# Tuning a minibinder against a DUF4248 protein

An arginine juts from a helix of the target, a DUF4248 domain-containing protein from Bacteroidaceae, offering a positive charge beside a patch of small and greasy side chains. A 66-residue minibinder was modelled against this site. All structures and binding effects here were computed, and none were measured.

Target sequence: MKEEMEKDERFIIRTYEKAELAHLYNPNMPLVSAMRKLRAWIRRNRQLTDALTATGENKRDHSYTPRQVSLIVAVLGEP

Starting binder: QPPLFEIADLSEFTFAELQFLLNALAQRLEEAGDSAEARELRRMIREIRRAMEEHMRQERLRRQQQ

Folding the sequences together gives this model.
Amino acid sequence: MKEEMEKDERFIIRTYEKAELAHLYNPNMPLVSAMRKLRAWIRRNRQLTDALTATGENKRDHSYTPRQVSLIVAVLGEP
Amino acid sequence: QPPLFEIADLSEFTFAELQFLLNALAQRLEEAGDSAEARELRRMIREIRRAMEEHMRQERLRRQQQ
Repeated sequence: MKEEMEKDERFIIRTYEKAELAHLYNPNMPLVSAMRKLRAWIRRNRQLTDALTATGENKRDHSYTPRQVSLIVAVLGEP
Repeated sequence: QPPLFEIADLSEFTFAELQFLLNALAQRLEEAGDSAEARELRRMIREIRRAMEEHMRQERLRRQQQ
């Protein structure tokens, strides 16, 4: 018999690979599509885009820092 | 009641970043239909405001030492 445990799945602010975060937001689609969607959501919000640029985000970076994750989640909500 | 997410150490954020977080959460608060979510958003906003006030206090102290 499986013991039912309450799932305490709070979103953790830490470094995430960009693909990792995209997957968390859209787990039921191919990763390429999830990445494209996350980028589109961010680009749609100019203030978020500017804030990420101000932190030093480079498009070639493969991950978001904890501060960048905090900014993203504050706008989009937790995955 | 657990938070929606835990913000990293607020002392690591610049004032501009804290202002951004405050504005984003305030916008979500306007859209919140769940009283539990609204309460948590208000709590997070208060914490961010306290961090912004701390930044302003530290800036005043730095200016006094010059």

That arginine, target R67, formed a salt bridge with binder E17. The rest of the binder's first helix lay against the patch around target L71, A74 and V75, while its N-terminal loop reached target R10 and I13. Each candidate was made by mutating the current lead, the best binder so far, and compared with it.

## 1. A24E

Binder A24 sat against target A74 and V75. With glutamate there, the candidate ranked lower and was dropped. No reliable pose emerged, probably because a larger, charged side chain fitted poorly in this snug, nonpolar spot.

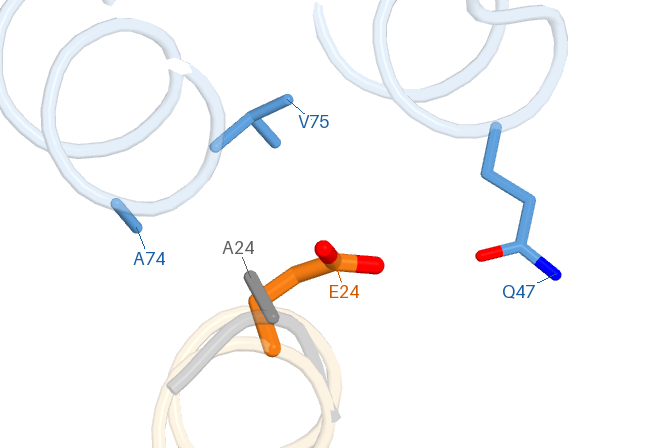
A24E near target Q47, A74 and V75, with the old side chain gray, the new one orange and target residues blue. In every panel, a dashed line is a polar contact in that particular model; a bond that most other predictions lack is treated as absent in the text.

## 2. P3K

Binder P3 rested on target R10. Computed binding went up, making this the current lead. Lysine touched the same arginine, so the contacts did not explain the gain, though removing proline may have let the loop settle more comfortably.

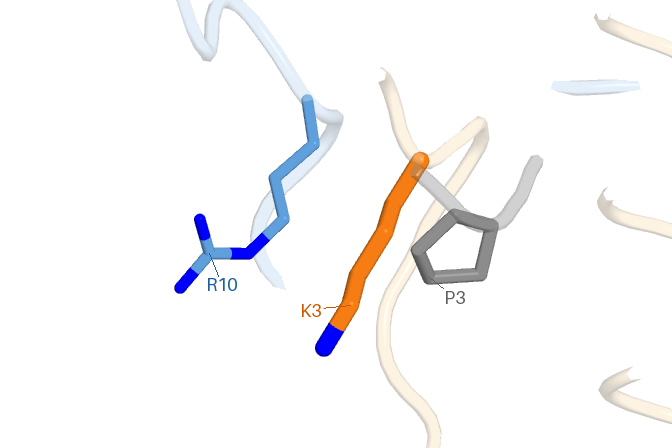
P3K beside target R10.

## 3. I7H+E17W+A24M

Binder I7 had no lasting contact, E17 paired with target R67, and A24 touched target A74 and V75. The candidate ranked far lower, lacked a trustworthy pose and was discarded. Losing the salt bridge and crowding the alanine's spot were both plausible causes.

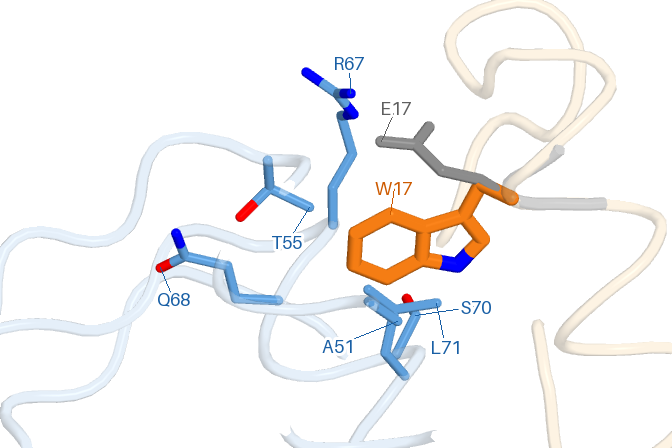
E17W laid onto the earlier pose, near target R67, S70 and L71.

## 4. A24E+A36T

Binder A24 faced target A74 and V75, while A36, in the second helix, made no steady contact. Computed binding fell sharply, and the lead stood. The pose was again uncertain. Glutamate had already hurt alone, and threonine evidently offered no rescue.

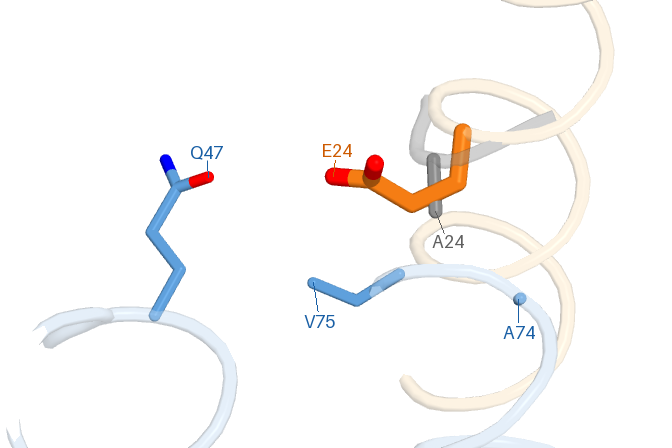
A24E with target Q47, A74 and V75.

## 5. I7L+F13Y+N23K

Binder F13 lay on target R67 and S70; neither I7 nor N23 held a contact. The modelled interface improved, and all three mutations were carried forward. Tyrosine kept the ring's packing and added a hydrogen bond to target S70, K23 grazed target Q47, and L7 stayed clear. The new hydroxyl was an appealing explanation, but was not tested alone.

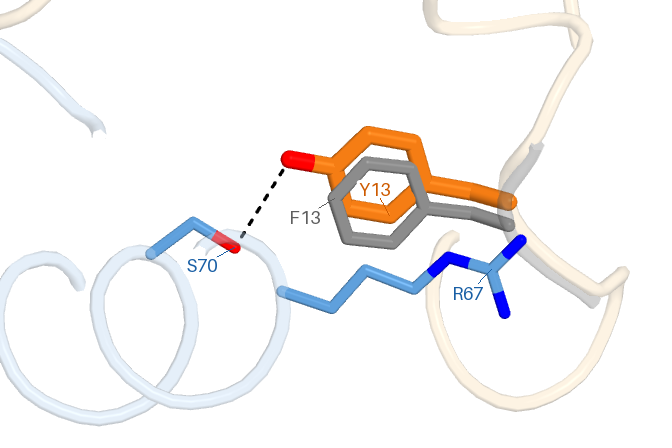
F13Y against target R67 and S70.

## 6. Q1S+E12D+F20L

Binder Q1 had no steady partner, E12 made a backbone hydrogen bond to target R67, and F20 covered target Q47, L48, A51, L71 and V75. This candidate was far inferior by the score and was set aside. With no dependable pose, the contacts could not explain why such conservative changes cost so much.

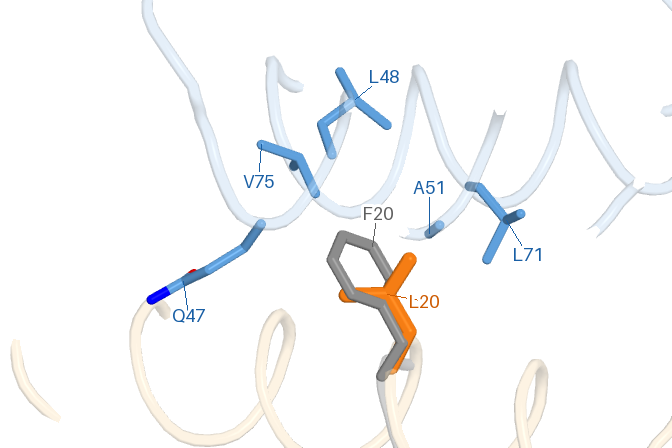
F20L among target Q47, L48, A51, L71 and V75.

## 7. E12A+E17K

Both binder glutamates engaged target R67, E12 through a backbone hydrogen bond and E17 through a salt bridge. The result was expected to be a much weaker binder and was not kept. Its placement was uncertain, but putting a positive lysine opposite the arginine likely turned attraction into repulsion.

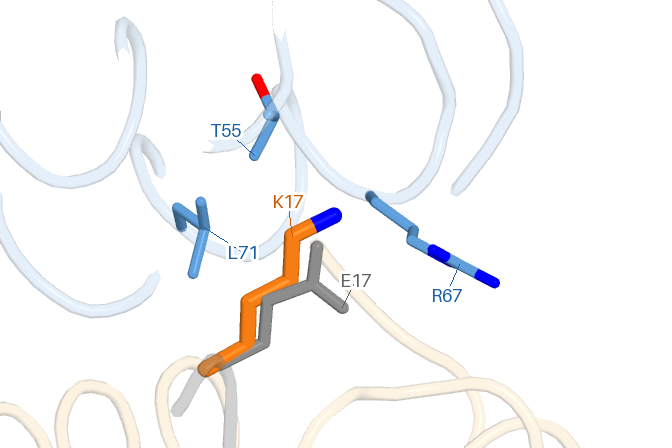
E17K laid onto the earlier pose, with target T55, R67 and L71.

## 8. L4N+F20H+L21I

Binder L4 touched target E78 and bonded backbone to backbone with target F11. F20 covered the nonpolar patch, and L21 met target S70 and L71. The modelled interface deteriorated badly, leaving the lead in place. No clear pose remained; a polar histidine or a branched isoleucine may have suited the patch poorly.

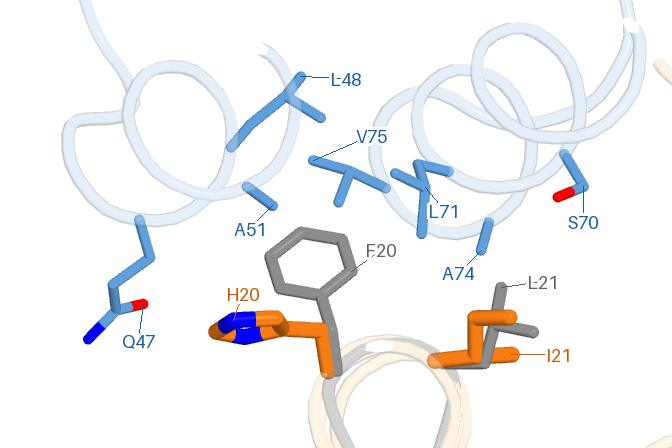
F20H and L21I laid onto the earlier pose, near target L48, S70, L71 and V75.

## 9. E6Q+E12Q+L25V

Binder E6 brushed target R10, F11 and I13, E12 bonded to target R67, and L25 touched target A74. Computed binding dropped steeply, so none was retained. Q6 rested on target R10 and K23 gained a hydrogen bond to target Q47, but Q12 only skimmed R67 and the shorter V25 lost A74. Those losses, or removing negative charge near the target's arginines, may have outweighed the gains.

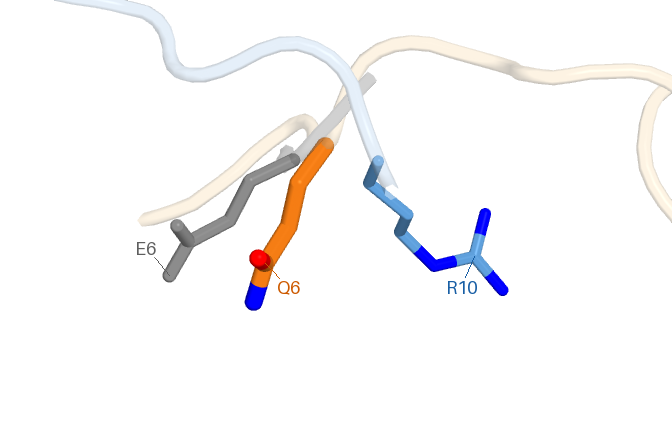
E6Q beside target R10.

## 10. F5M+Y13W+E17W

Binder F5 nestled among target F11, I13, V73, A74 and E78. Y13 lay on target R67 and bonded to S70, while E17 held the salt bridge. The candidate ranked far below the lead and was dropped. No convincing pose was found, perhaps because a well-seated ring, a hydroxyl and a charge pair disappeared together.

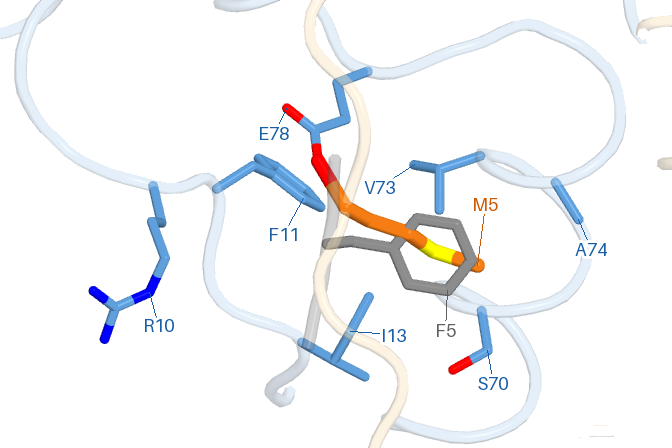
F5M near target F11, I13, V73, A74 and E78.

## 11. E6Q+Y13K

Binder E6 lightly touched the target loop around R10, and Y13 engaged target R67 and S70. A much weaker binder was predicted, and the lead stayed. The pose was unresolved, though trading a flat ring for a positive charge beside R67 was a likely liability.

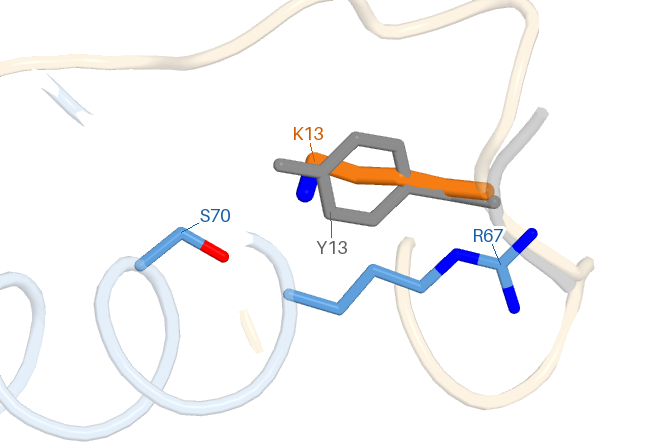
Y13K laid onto the earlier pose, beside target R67 and S70.

## 12. Q1S+A8P

Neither binder Q1 nor A8 touched the target consistently. The pair ranked higher and became the current lead. S1 remained free, P8 met target I13, and E6 gained a backbone hydrogen bond with target F11. Y13 lost its packing on target S70 but kept the hydrogen bond. Proline may have stiffened the loop in a useful shape, although its effect was not isolated.

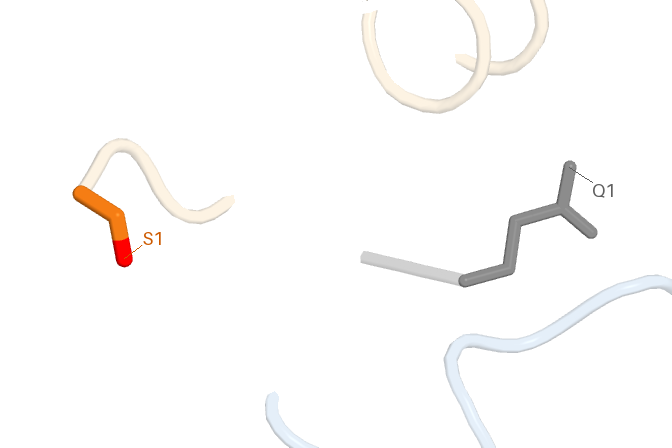
Q1S, with the old binder laid onto the new pose and no target residue close enough to draw.

## 13. F20L

Binder F20 spanned target Q47, L48, A51, L71 and V75. Computed binding was essentially unchanged, and the lead was retained. Leucine kept those partners except A51. Binder E17 gained packing on target R67 and L71, while E6 lost its backbone bond to target F11. A nonpolar side chain apparently sufficed here without being aromatic.

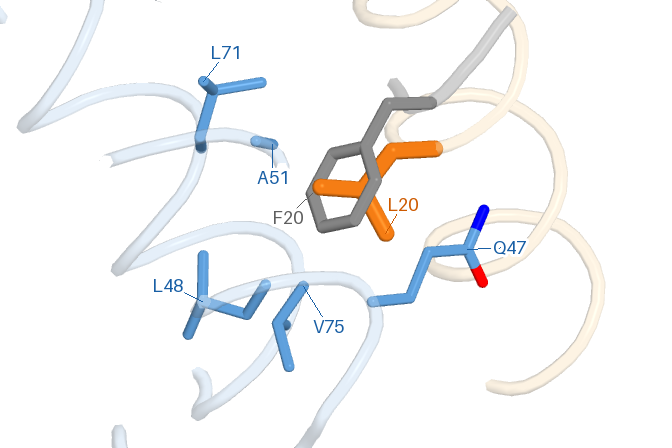
F20L facing target Q47, L48, A51, L71 and V75.

## 14. Y13K+E17K+L21K

Binder Y13 and E17 both held target R67, and L21 lay against target S70 and L71. The lysine variant was far inferior by the score and went no further. It had no credible pose, consistent with clustering positive charge near R67 and stripping nonpolar cover from L71.

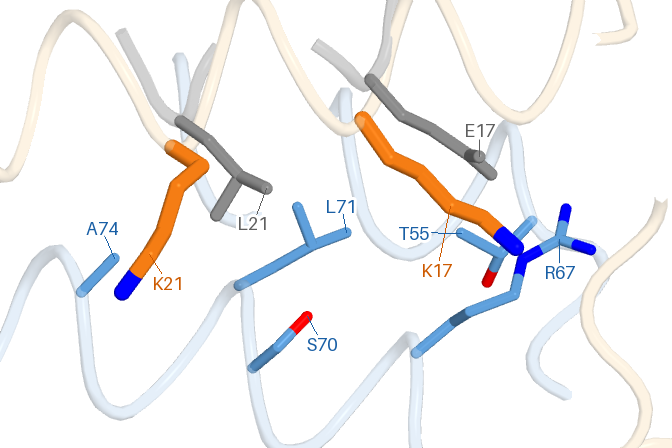
L21K and E17K laid onto the earlier pose, near target R67, S70 and L71.

## 15. L21V+L25V+R28Y

Binder L21 touched target S70 and L71, and L25 touched target A74. R28 bonded to the backbone of target V73 and formed a salt bridge with E78. Computed binding went down heavily, and the candidate was rejected. No firm pose emerged. Valines have less reach and favor helices less than leucines, while tyrosine could not replace the charge pair; either might have mattered.

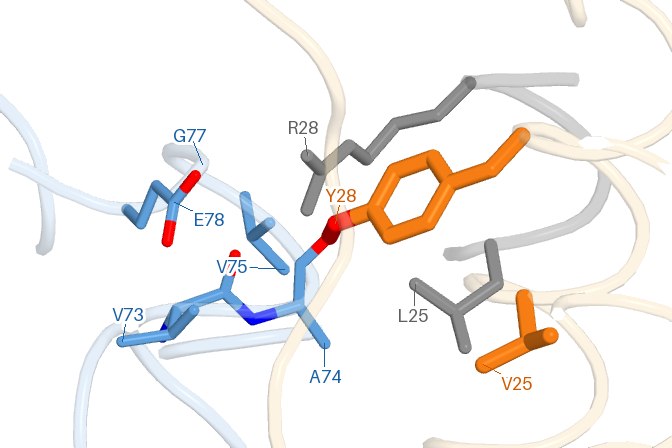
R28Y and L25V near target V73, A74, V75 and E78.

## 16. L4F+Y13F+F20L

Binder L4 shared a backbone bond with target F11, Y13 bonded to target S70, and F20 covered the nonpolar patch. The modelled interface deteriorated greatly, so the lead held. F4 only grazed the target, F13 kept packing without its hydrogen bond, and L20 lost target A51. Binder L4's backbone bond vanished, as did those of E6 and E12, despite new packing by E17 and K23. Since F20L alone had been neutral, suspicion fell on the other mutations or the combination.

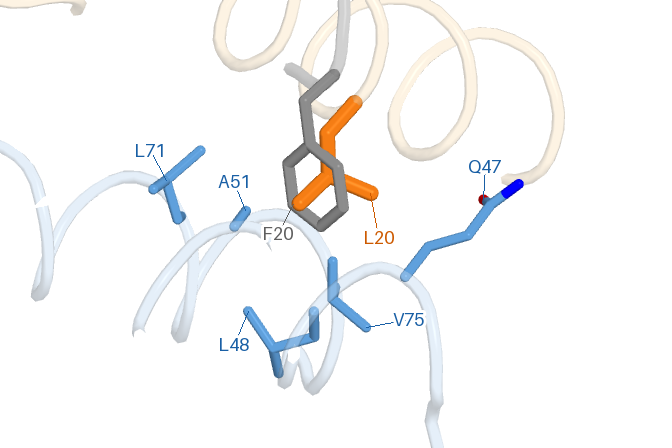
F20L with target Q47, L48, A51, L71 and V75.

## 17. E12D+F20L+Q27D

Binder E12 made a backbone hydrogen bond to target R67, F20 lay across the patch, and Q27 had no steady partner. This candidate was expected to be a stronger binder and took the lead. D12 preserved the bond, L20 kept all but target A51, D27 made no lasting contact, and E17 gained packing on target R67 and L71. These contacts resembled those of F20L alone and left the gain unexplained. E12D and F20L had also appeared in candidate 6, suggesting that their effects depended on the surrounding sequence.

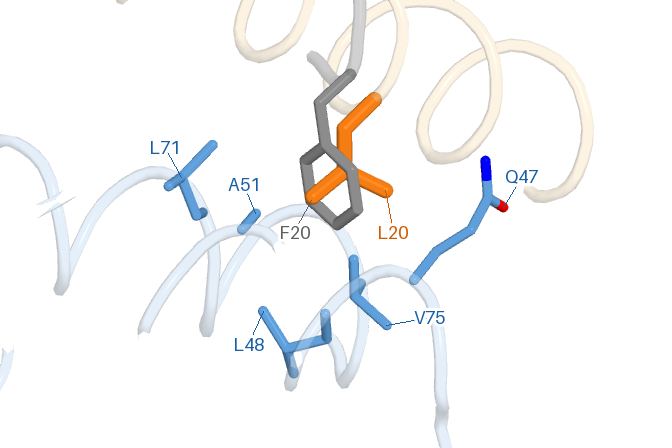
F20L beside target Q47, L48, A51, L71 and V75.

## What this target wants

Candidate 17 was the best overall, ranking far above the start with a confidently predicted interface. It carried Q1S+P3K+I7L+A8P+E12D+F13Y+F20L+N23K+Q27D.

Final binder: SPKLFELPDLSDYTFAELQLLLKALADRLEEAGDSAEARELRRMIREIRRAMEEHMRQERLRRQQQ

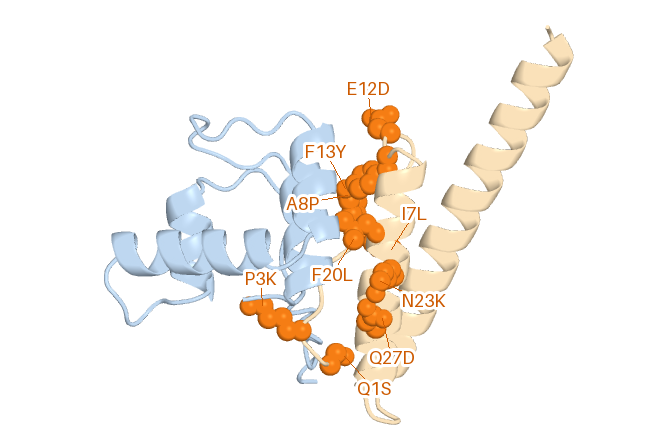
The final complex, with the target pale blue, the binder pale orange and side chains that differ from the start as orange spheres.

Around target R67, the predictions favored glutamate at binder position 17, an acidic residue at 12, and tyrosine at 13 to reach target S70. Across target L48, L71, A74 and V75, they favored nonpolar cover: leucine or phenylalanine at 20, leucines at 21 and 25, and a small alanine at 24.

The binder's loop completed the modelled interface, with F5 seated against target I13, V73 and A74, and the backbones of L4 and E6 bonded to target F11. Binder R28 paired with target E78 and binder E40 with target R10, although binder R43 remained close to R10's like charge.

The predictions argued against glutamate at binder position 24 and, less directly, against lysines facing target R67, tryptophan at 17, shorter side chains at 21 and 25, and disruption of the loop's backbone pairing. Most of those warnings came from combined mutations, so they say more about regions than about single residues.